# Nanobody edits against a Paraburkholderia carrier domain-containing protein

Target, a carrier domain-containing protein from Paraburkholderia: MTDFAVSIPVFTEQKGKRHTMRERIIKIIWSAIDRENDLRDTPIDVSAGEDTQLYGLNGQVDSLGLVSLVVEVESEIERKLGASVTLVSDRAMSARRSPFATIASLADYALSLTSEVTGV

Starting nanobody (both chains numbered sequentially): QVQLQESGGGLVQAGGSLRLSCAASAAIPRDYVMGWYRQAPGKERAAAAAANGGGSTIAADSVKGRFTISRDNAKNTVYLQMNSLKPEDTAVYYCAAHTFRGGLYIYWGQGTQVTVSS

The two are predicted to dock like this:
């Protein structure tokens, strides 16, 4: 089947755009940040896109905000993707680079854990 | 390295209250985030509440308004006040200390059982 036209009635991309797992995780992270911003006096500025700084030097969230954000992302990955992952773990501590520094690093970390659970 | 020991769990009727305590073996650094997680039968361990050294707290949506975390730095103790308990709150509750030196790491307590009967 083809990904032709905006709304192809069959299987392909034009029936509705299919998102990669990474894109779905990015959307989950965006939604979690949006919810976190409802609680903040100074919203997390996402204008840098995936390079948005989260935790660490020049990060926009403190340690409590990081825990809050990660817990929400875990919950949404389970609900939307069917994968039970734990982002706050010894594996995160042993990573060469902090997985919590940016939206990109968090997404890549979450993707790797989700792929392990789903076998993809 | 801090060691954590929970107490205060038990059997309680729906609508009741419990207060969990978590004693730390040493002073809890102010930059640690202290938390309570729970693991219900057949589920993954999930965060219920957390607090920083400055007294700011968060709670999971499922327990907001019913559970309150507090932290007594003078006693090296963290509490979870659980009100309006429901059968779905039945779980093993774990105290956790989140450290942020070189990333994020968690020290876990051994857990305490909370059972809420209908």

All structures and effects on binding were computed, not measured.

## Round 1: A51→P, G102→M, Y105→L

Predicted binding fell after A51→P, G102→M and Y105→L, and no reliable complex emerged. In CDR3, Y105 had rested on target D90 and M93, while G102 had no stable contact. A51 in CDR2 had grazed target L64. Proline may have strained the backbone, but the edits could not be separated.

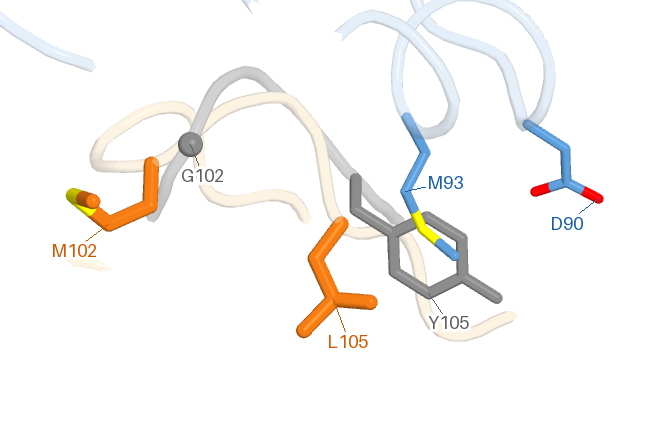
Y105→L and G102→M with target D90 and M93 (old side chains gray, new ones orange, target residues blue). Each close-up shows one of several predicted models, with close polar atoms joined by dashes; only those that persist from model to model count as bonds in the text.

## Round 2: V33→H, S56→V, I106→F

With V33→H, S56→V and I106→F, predicted affinity went down and the binding mode became uncertain. V33 in CDR1 had packed against target S63 and L64, and I106 in CDR3 against target V88. S56 in CDR2 had only brushed target L64. Rings may have fitted poorly where the two aliphatic side chains had sat.

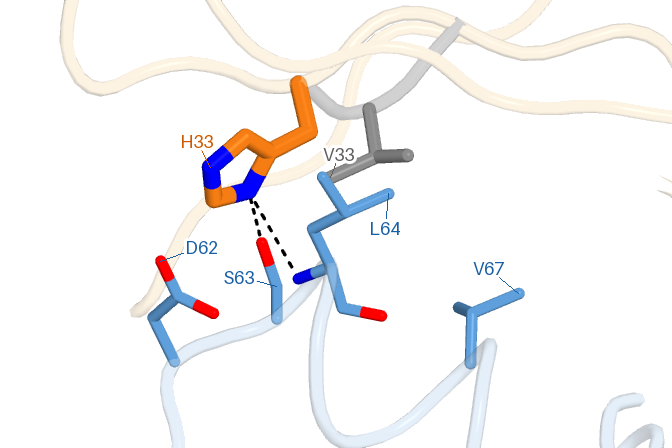
V33→H with target D62, S63, L64 and V67.

## Round 3: N52→F, F100→M, L104→D

When N52→F, F100→M and L104→D were introduced, the predicted complex was weaker and had no dependable structure. Binder N52 had contacted target L64, and binder F100 had covered target Y55, S63 and L66. L104 had lain against target V88 and F100, a nonpolar surface probably ill suited to aspartate.

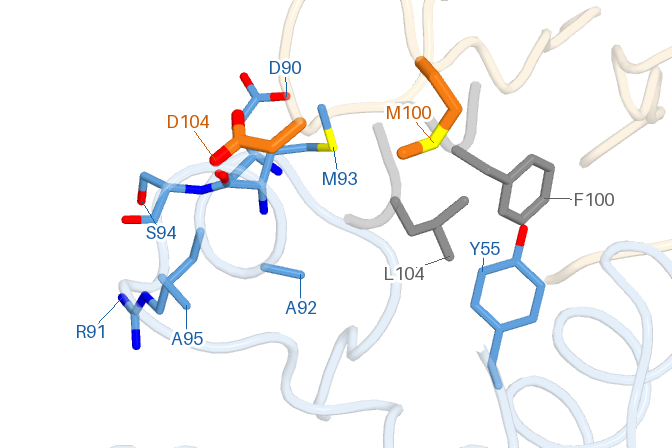
F100→M and L104→D, laid onto the earlier design's pose, near target Y55 and D90 through A95.

## Round 4: H98→I

H98→I seemed to enhance predicted affinity greatly, and the variant became the working design. In CDR3, H98 had touched target V67, whereas I98 packed against target V88. Binder F100 took up the V67 contact, L104 traded target F100 for A92, and framework W108 gained a hydrogen bond to target D90. Replacing a polar ring with an aliphatic side chain probably let the loop settle better on this hydrophobic patch.

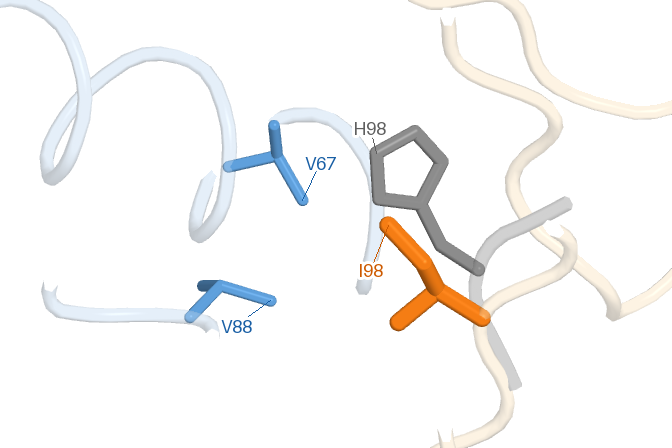
H98→I with target V67 and V88.

## Round 5: T99→N, L104→I

Binding was modelled for T99→N with L104→I, which together hurt it. Binder position 99 had no consistent target contact in either form. L104 had spanned target V88, A92 and M93, but I104 met only target F100, and the hydrogen bond from W108 to target D90 disappeared. Isoleucine branches closer to the backbone, which may have spoiled the fit.

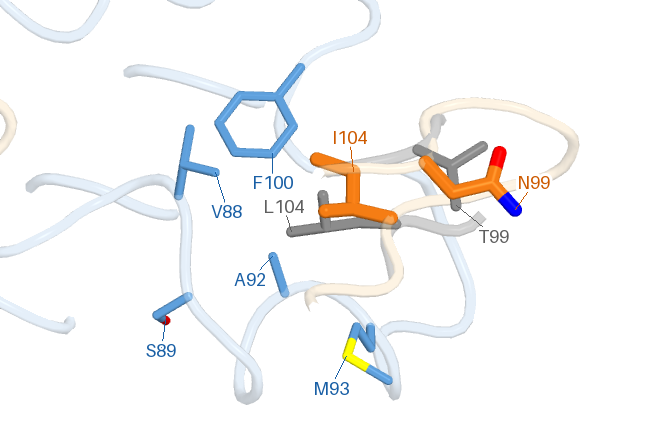
L104→I and T99→N with target V88, A92, M93 and F100.

## Round 6: N52→D, R101→A, Y105→I

N52→D, R101→A and Y105→I improved predicted binding, and all three were carried forward. D52 kept the contact with target L64, although its charge lay near the like charge of target D62. A101 grazed target Y55, where arginine had made no lasting contact, and I105 only skimmed target M93, against which tyrosine had packed. Binder F100 additionally reached target V88. Trimming two large side chains may have helped CDR3 seat itself, but no edit could be credited individually.

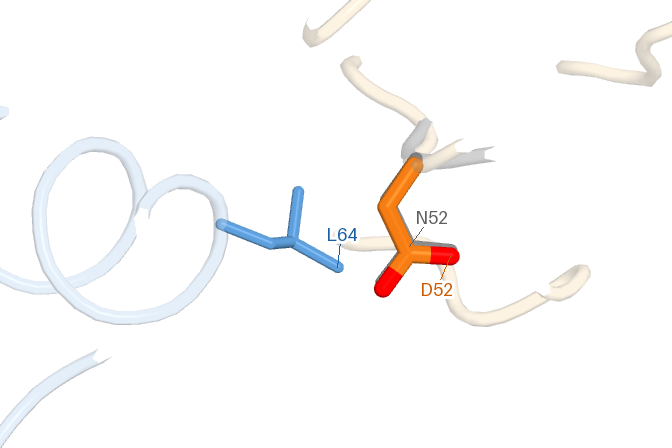
N52→D with target L64.

## Round 7: V33→I, A50→P, I58→M

Predicted binding dropped sharply after V33→I, A50→P and I58→M, leaving no trustworthy pose. All three binder positions had bordered one target helix: V33 at S63 and L64, A50 lightly at L64 and V67, and I58 at L64 and S68. Proline removes a backbone hydrogen-bond donor and could have distorted the start of CDR2.

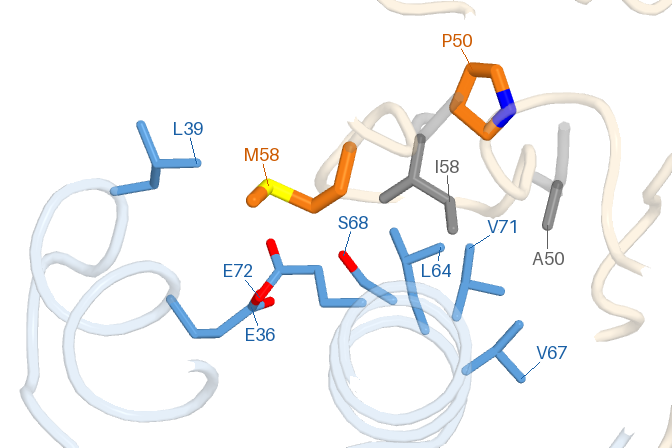
I58→M and A50→P with target L64, V67, S68 and V71.

## Round 8: D52→I, I105→R

For D52→I with I105→R, computed affinity was far lower. I52 escaped the like-charge pairing with target D62 but retained only a glancing contact with L64. R105, like isoleucine, scarcely met target M93. Binder V33 gained target V67, while binder F100 lost target V88. These modest shifts did not fully explain so large a loss.

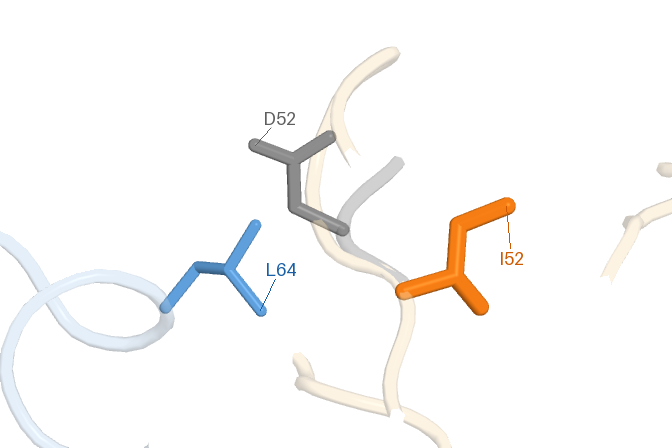
D52→I with target L64, the old binder laid onto the new pose.

## Round 9: S56→I, I106→V

Once S56→I and I106→V were introduced, the complex was predicted to be weaker. I56 packed on target L64 more fully than serine had, and binder V33 and A47 gained target V67 and V71, respectively. However, V106 held only target V88, whereas isoleucine had also reached S89 and M93. Binder F100 lost target V88, and W108 lost its hydrogen bond. The losses around CDR3 apparently outweighed the gains along the helix.

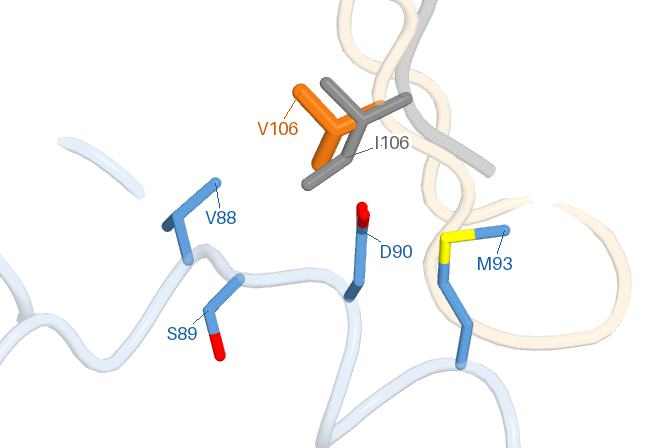
I106→V with target V88, S89, D90 and M93.

## Round 10: T57→Q, F100→Y, A101→M

T57→Q, F100→Y and A101→M seemed to leave predicted affinity intact and were not retained. Binder F100 had nestled among target Y55, S63, L66, V67, V88 and F100. Tyrosine met only Y55 and G56, perhaps because its hydroxyl suited that largely nonpolar pocket poorly. Q57 still skimmed target L64, M101 lost its light touch on target Y55, and I98 and L104 left target V88. New contacts with target Y55, through L104 packing and a T99 backbone hydrogen bond, may have compensated.

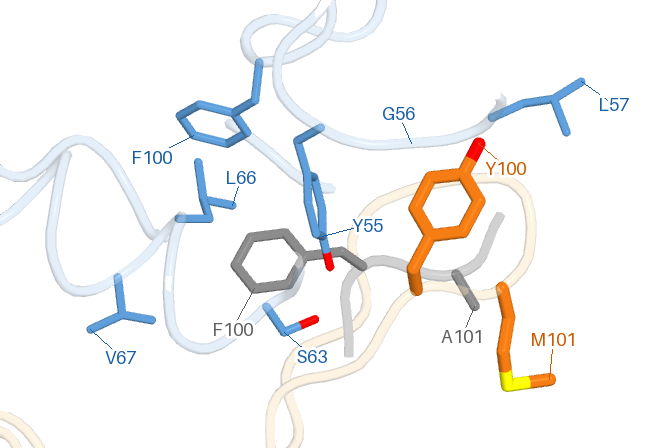
F100→Y and A101→M with target Y55, G56, S63, L66, V67 and F100.

## Round 11: V33→T, I106→T

Binding was computed for V33→T with I106→T, which hurt it severely and left the pose unresolved. V33 had contacted target S63 and L64, and I106 target V88, S89 and M93. Threonine preserved the branching but introduced hydroxyls, which are probably costly to bury against these partly hydrophobic surfaces.

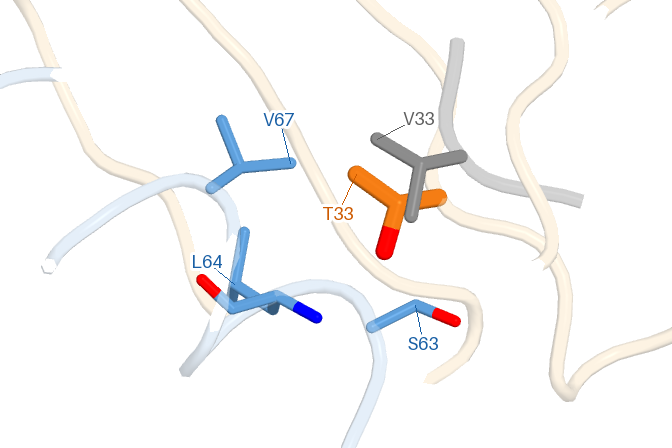
V33→T with target S63, L64 and V67.

## Round 12: I58→F

I58→F had essentially no effect on predicted binding and was not adopted in this round. The CDR2 ring kept isoleucine's contacts with target L64 and S68 and extended to V71. The salt bridge between framework D61 and target R35 was lost, possibly cancelling the benefit.

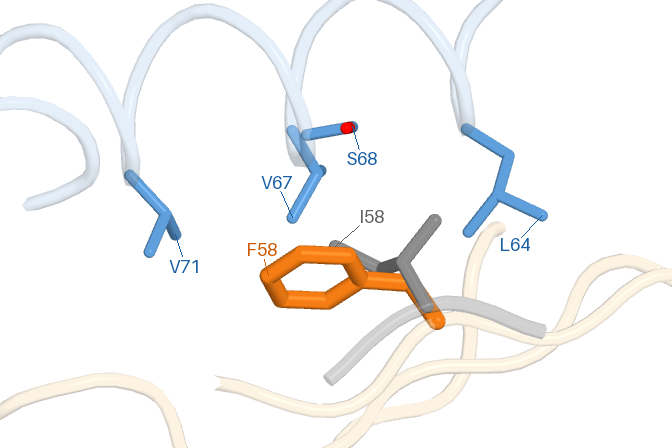
I58→F with target L64, V67, S68 and V71.

## Round 13: D52→T, T57→F, L104→F

After D52→T, T57→F and L104→F, predicted binding was much reduced. T52 loosened the contact with target L64, which F57, like threonine, only brushed. F104 matched leucine's contacts with target V88, A92, M93 and F100. Binder V33, Y37 and A47 gained packing, but binder F100 lost target V88. As in round 8, replacing D52 coincided with a large loss, although that edit was not isolated.

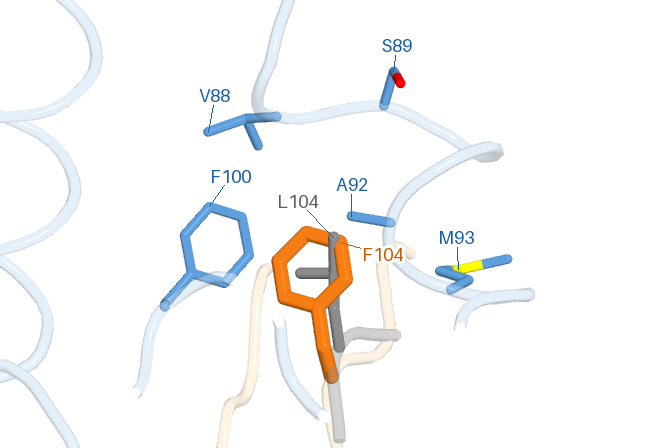
L104→F with target V88, A92, M93 and F100.

## Round 14: F100→L, L104→I, I106→Y

With F100→L, L104→I and I106→Y, expected affinity fell steeply, and the model could not place the binder reliably. All three CDR3 residues had converged on target V88. Shrinking one, rebranching another and enlarging the third probably disrupted their joint fit.

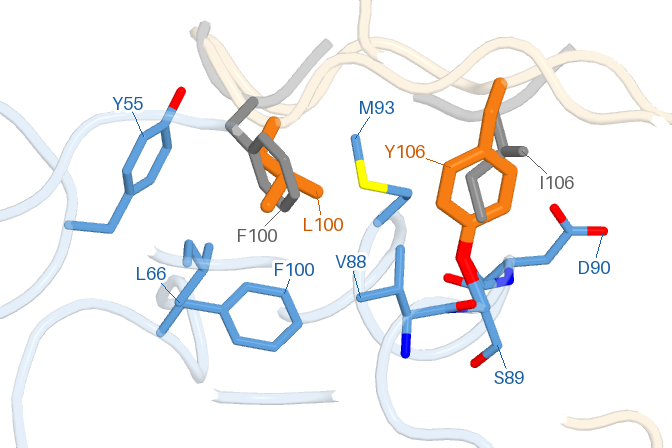
F100→L and I106→Y with target Y55, L66, V88, M93 and F100.

## Round 15: I58→H

When I58→H was introduced, the modelled complex was far weaker. Histidine hydrogen-bonded to target S68 and packed against S68, V71 and E72, but gave up isoleucine's contact with L64. Binder F100 also lost target V88. Since phenylalanine had been tolerated here, polarity seemed a likelier cause than size.

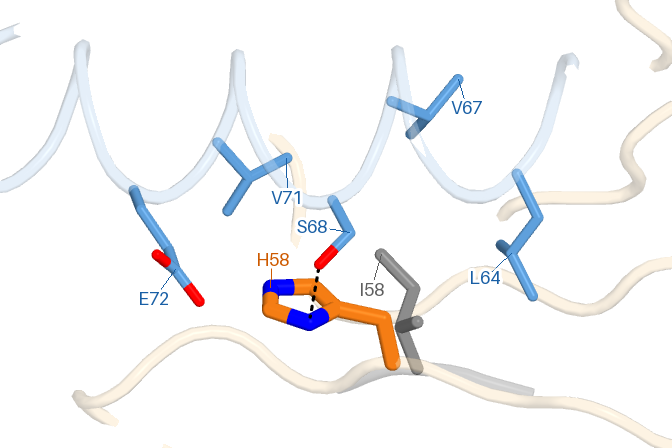
I58→H with target L64, V67, S68, V71 and E72.

## Round 16: I58→F, T99→N

I58→F with T99→N appeared to enhance predicted affinity, and the pair entered the working design. F58 lay along target L64, V67, S68 and V71, extending isoleucine's coverage of the helix, and the salt bridge from D61 to target R35 survived. N99, like threonine, had no stable target contact. Because I58→F alone had been neutral, N99 may have contributed indirectly, perhaps through the shape of CDR3.

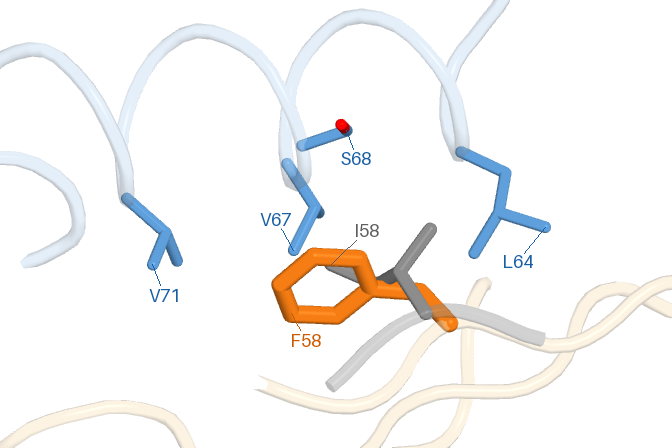
I58→F with target L64, V67, S68 and V71.

## Round 17: L104→F

Binding was modelled for L104→F, which neither helped nor hurt appreciably and was not kept. Phenylalanine added target F100 to leucine's contacts with V88, A92 and M93, while binder I106 lost target S89. This tolerance suggested that the loss in round 13 had arisen from the CDR2 edits, although the background differed.

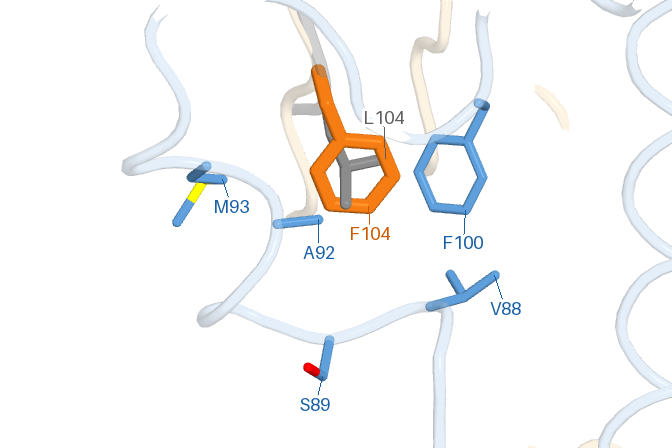
L104→F with target V88, S89, A92, M93 and F100.

## Round 18: D31→Y

D31→Y made no appreciable difference to predicted binding and was not retained. Both side chains at this CDR1 position only grazed target S63, so the ring presumably had little to pack against.

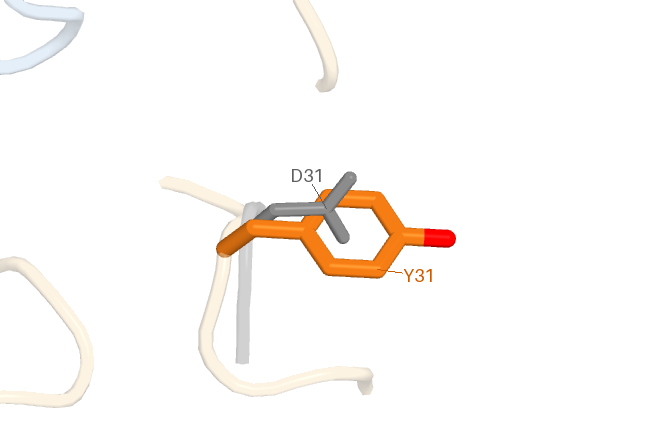
D31→Y, with no target residue close enough to be drawn.

## Final design and target preferences

The best design came from round 16 and carried N52→D, I58→F, H98→I, T99→N, R101→A and Y105→I. Its interface was modelled with confidence, and its predicted binding was far better than at the start.

Final sequence: QVQLQESGGGLVQAGGSLRLSCAASAAIPRDYVMGWYRQAPGKERAAAAAADGGGSTFAADSVKGRFTISRDNAKNTVYLQMNSLKPEDTAVYYCAAINFAGGLIIYWGQGTQVTVSS

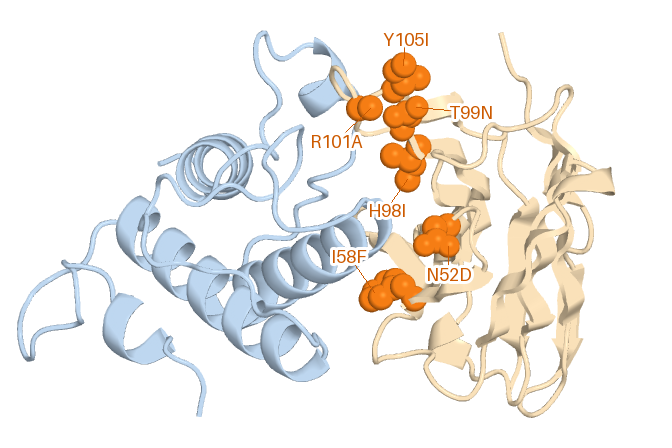
The final complex, with the target pale blue, the binder pale orange and side chains differing from the start as orange spheres.

The predictions favored hydrophobic coverage of two neighboring target surfaces. Around target V88, A92 and M93, they favored aliphatic I98 and I106, with leucine or phenylalanine at binder position 104. Along the helix from target S63 to V71, they favored compact V33 and isoleucine or phenylalanine at position 58, the latter best when paired with N99. Binder F100 bridged both surfaces, while D52 sat against target L64 despite a nearby like charge.

Framework residues supplied polar contacts: salt bridges from K43 to target E78 and from D61 to target R35, and hydrogen bonds from W108 to target D90 and from R45 to target T86, the last involving the backbone.

The predictions most clearly disfavored histidine at binder positions 58 and 98. Evidence from combined edits also argued against proline at 50 or 51, replacing V33, D52 or I106, and isoleucine or aspartate at 104. Added contacts did not reliably help when packing around target V88 was lost.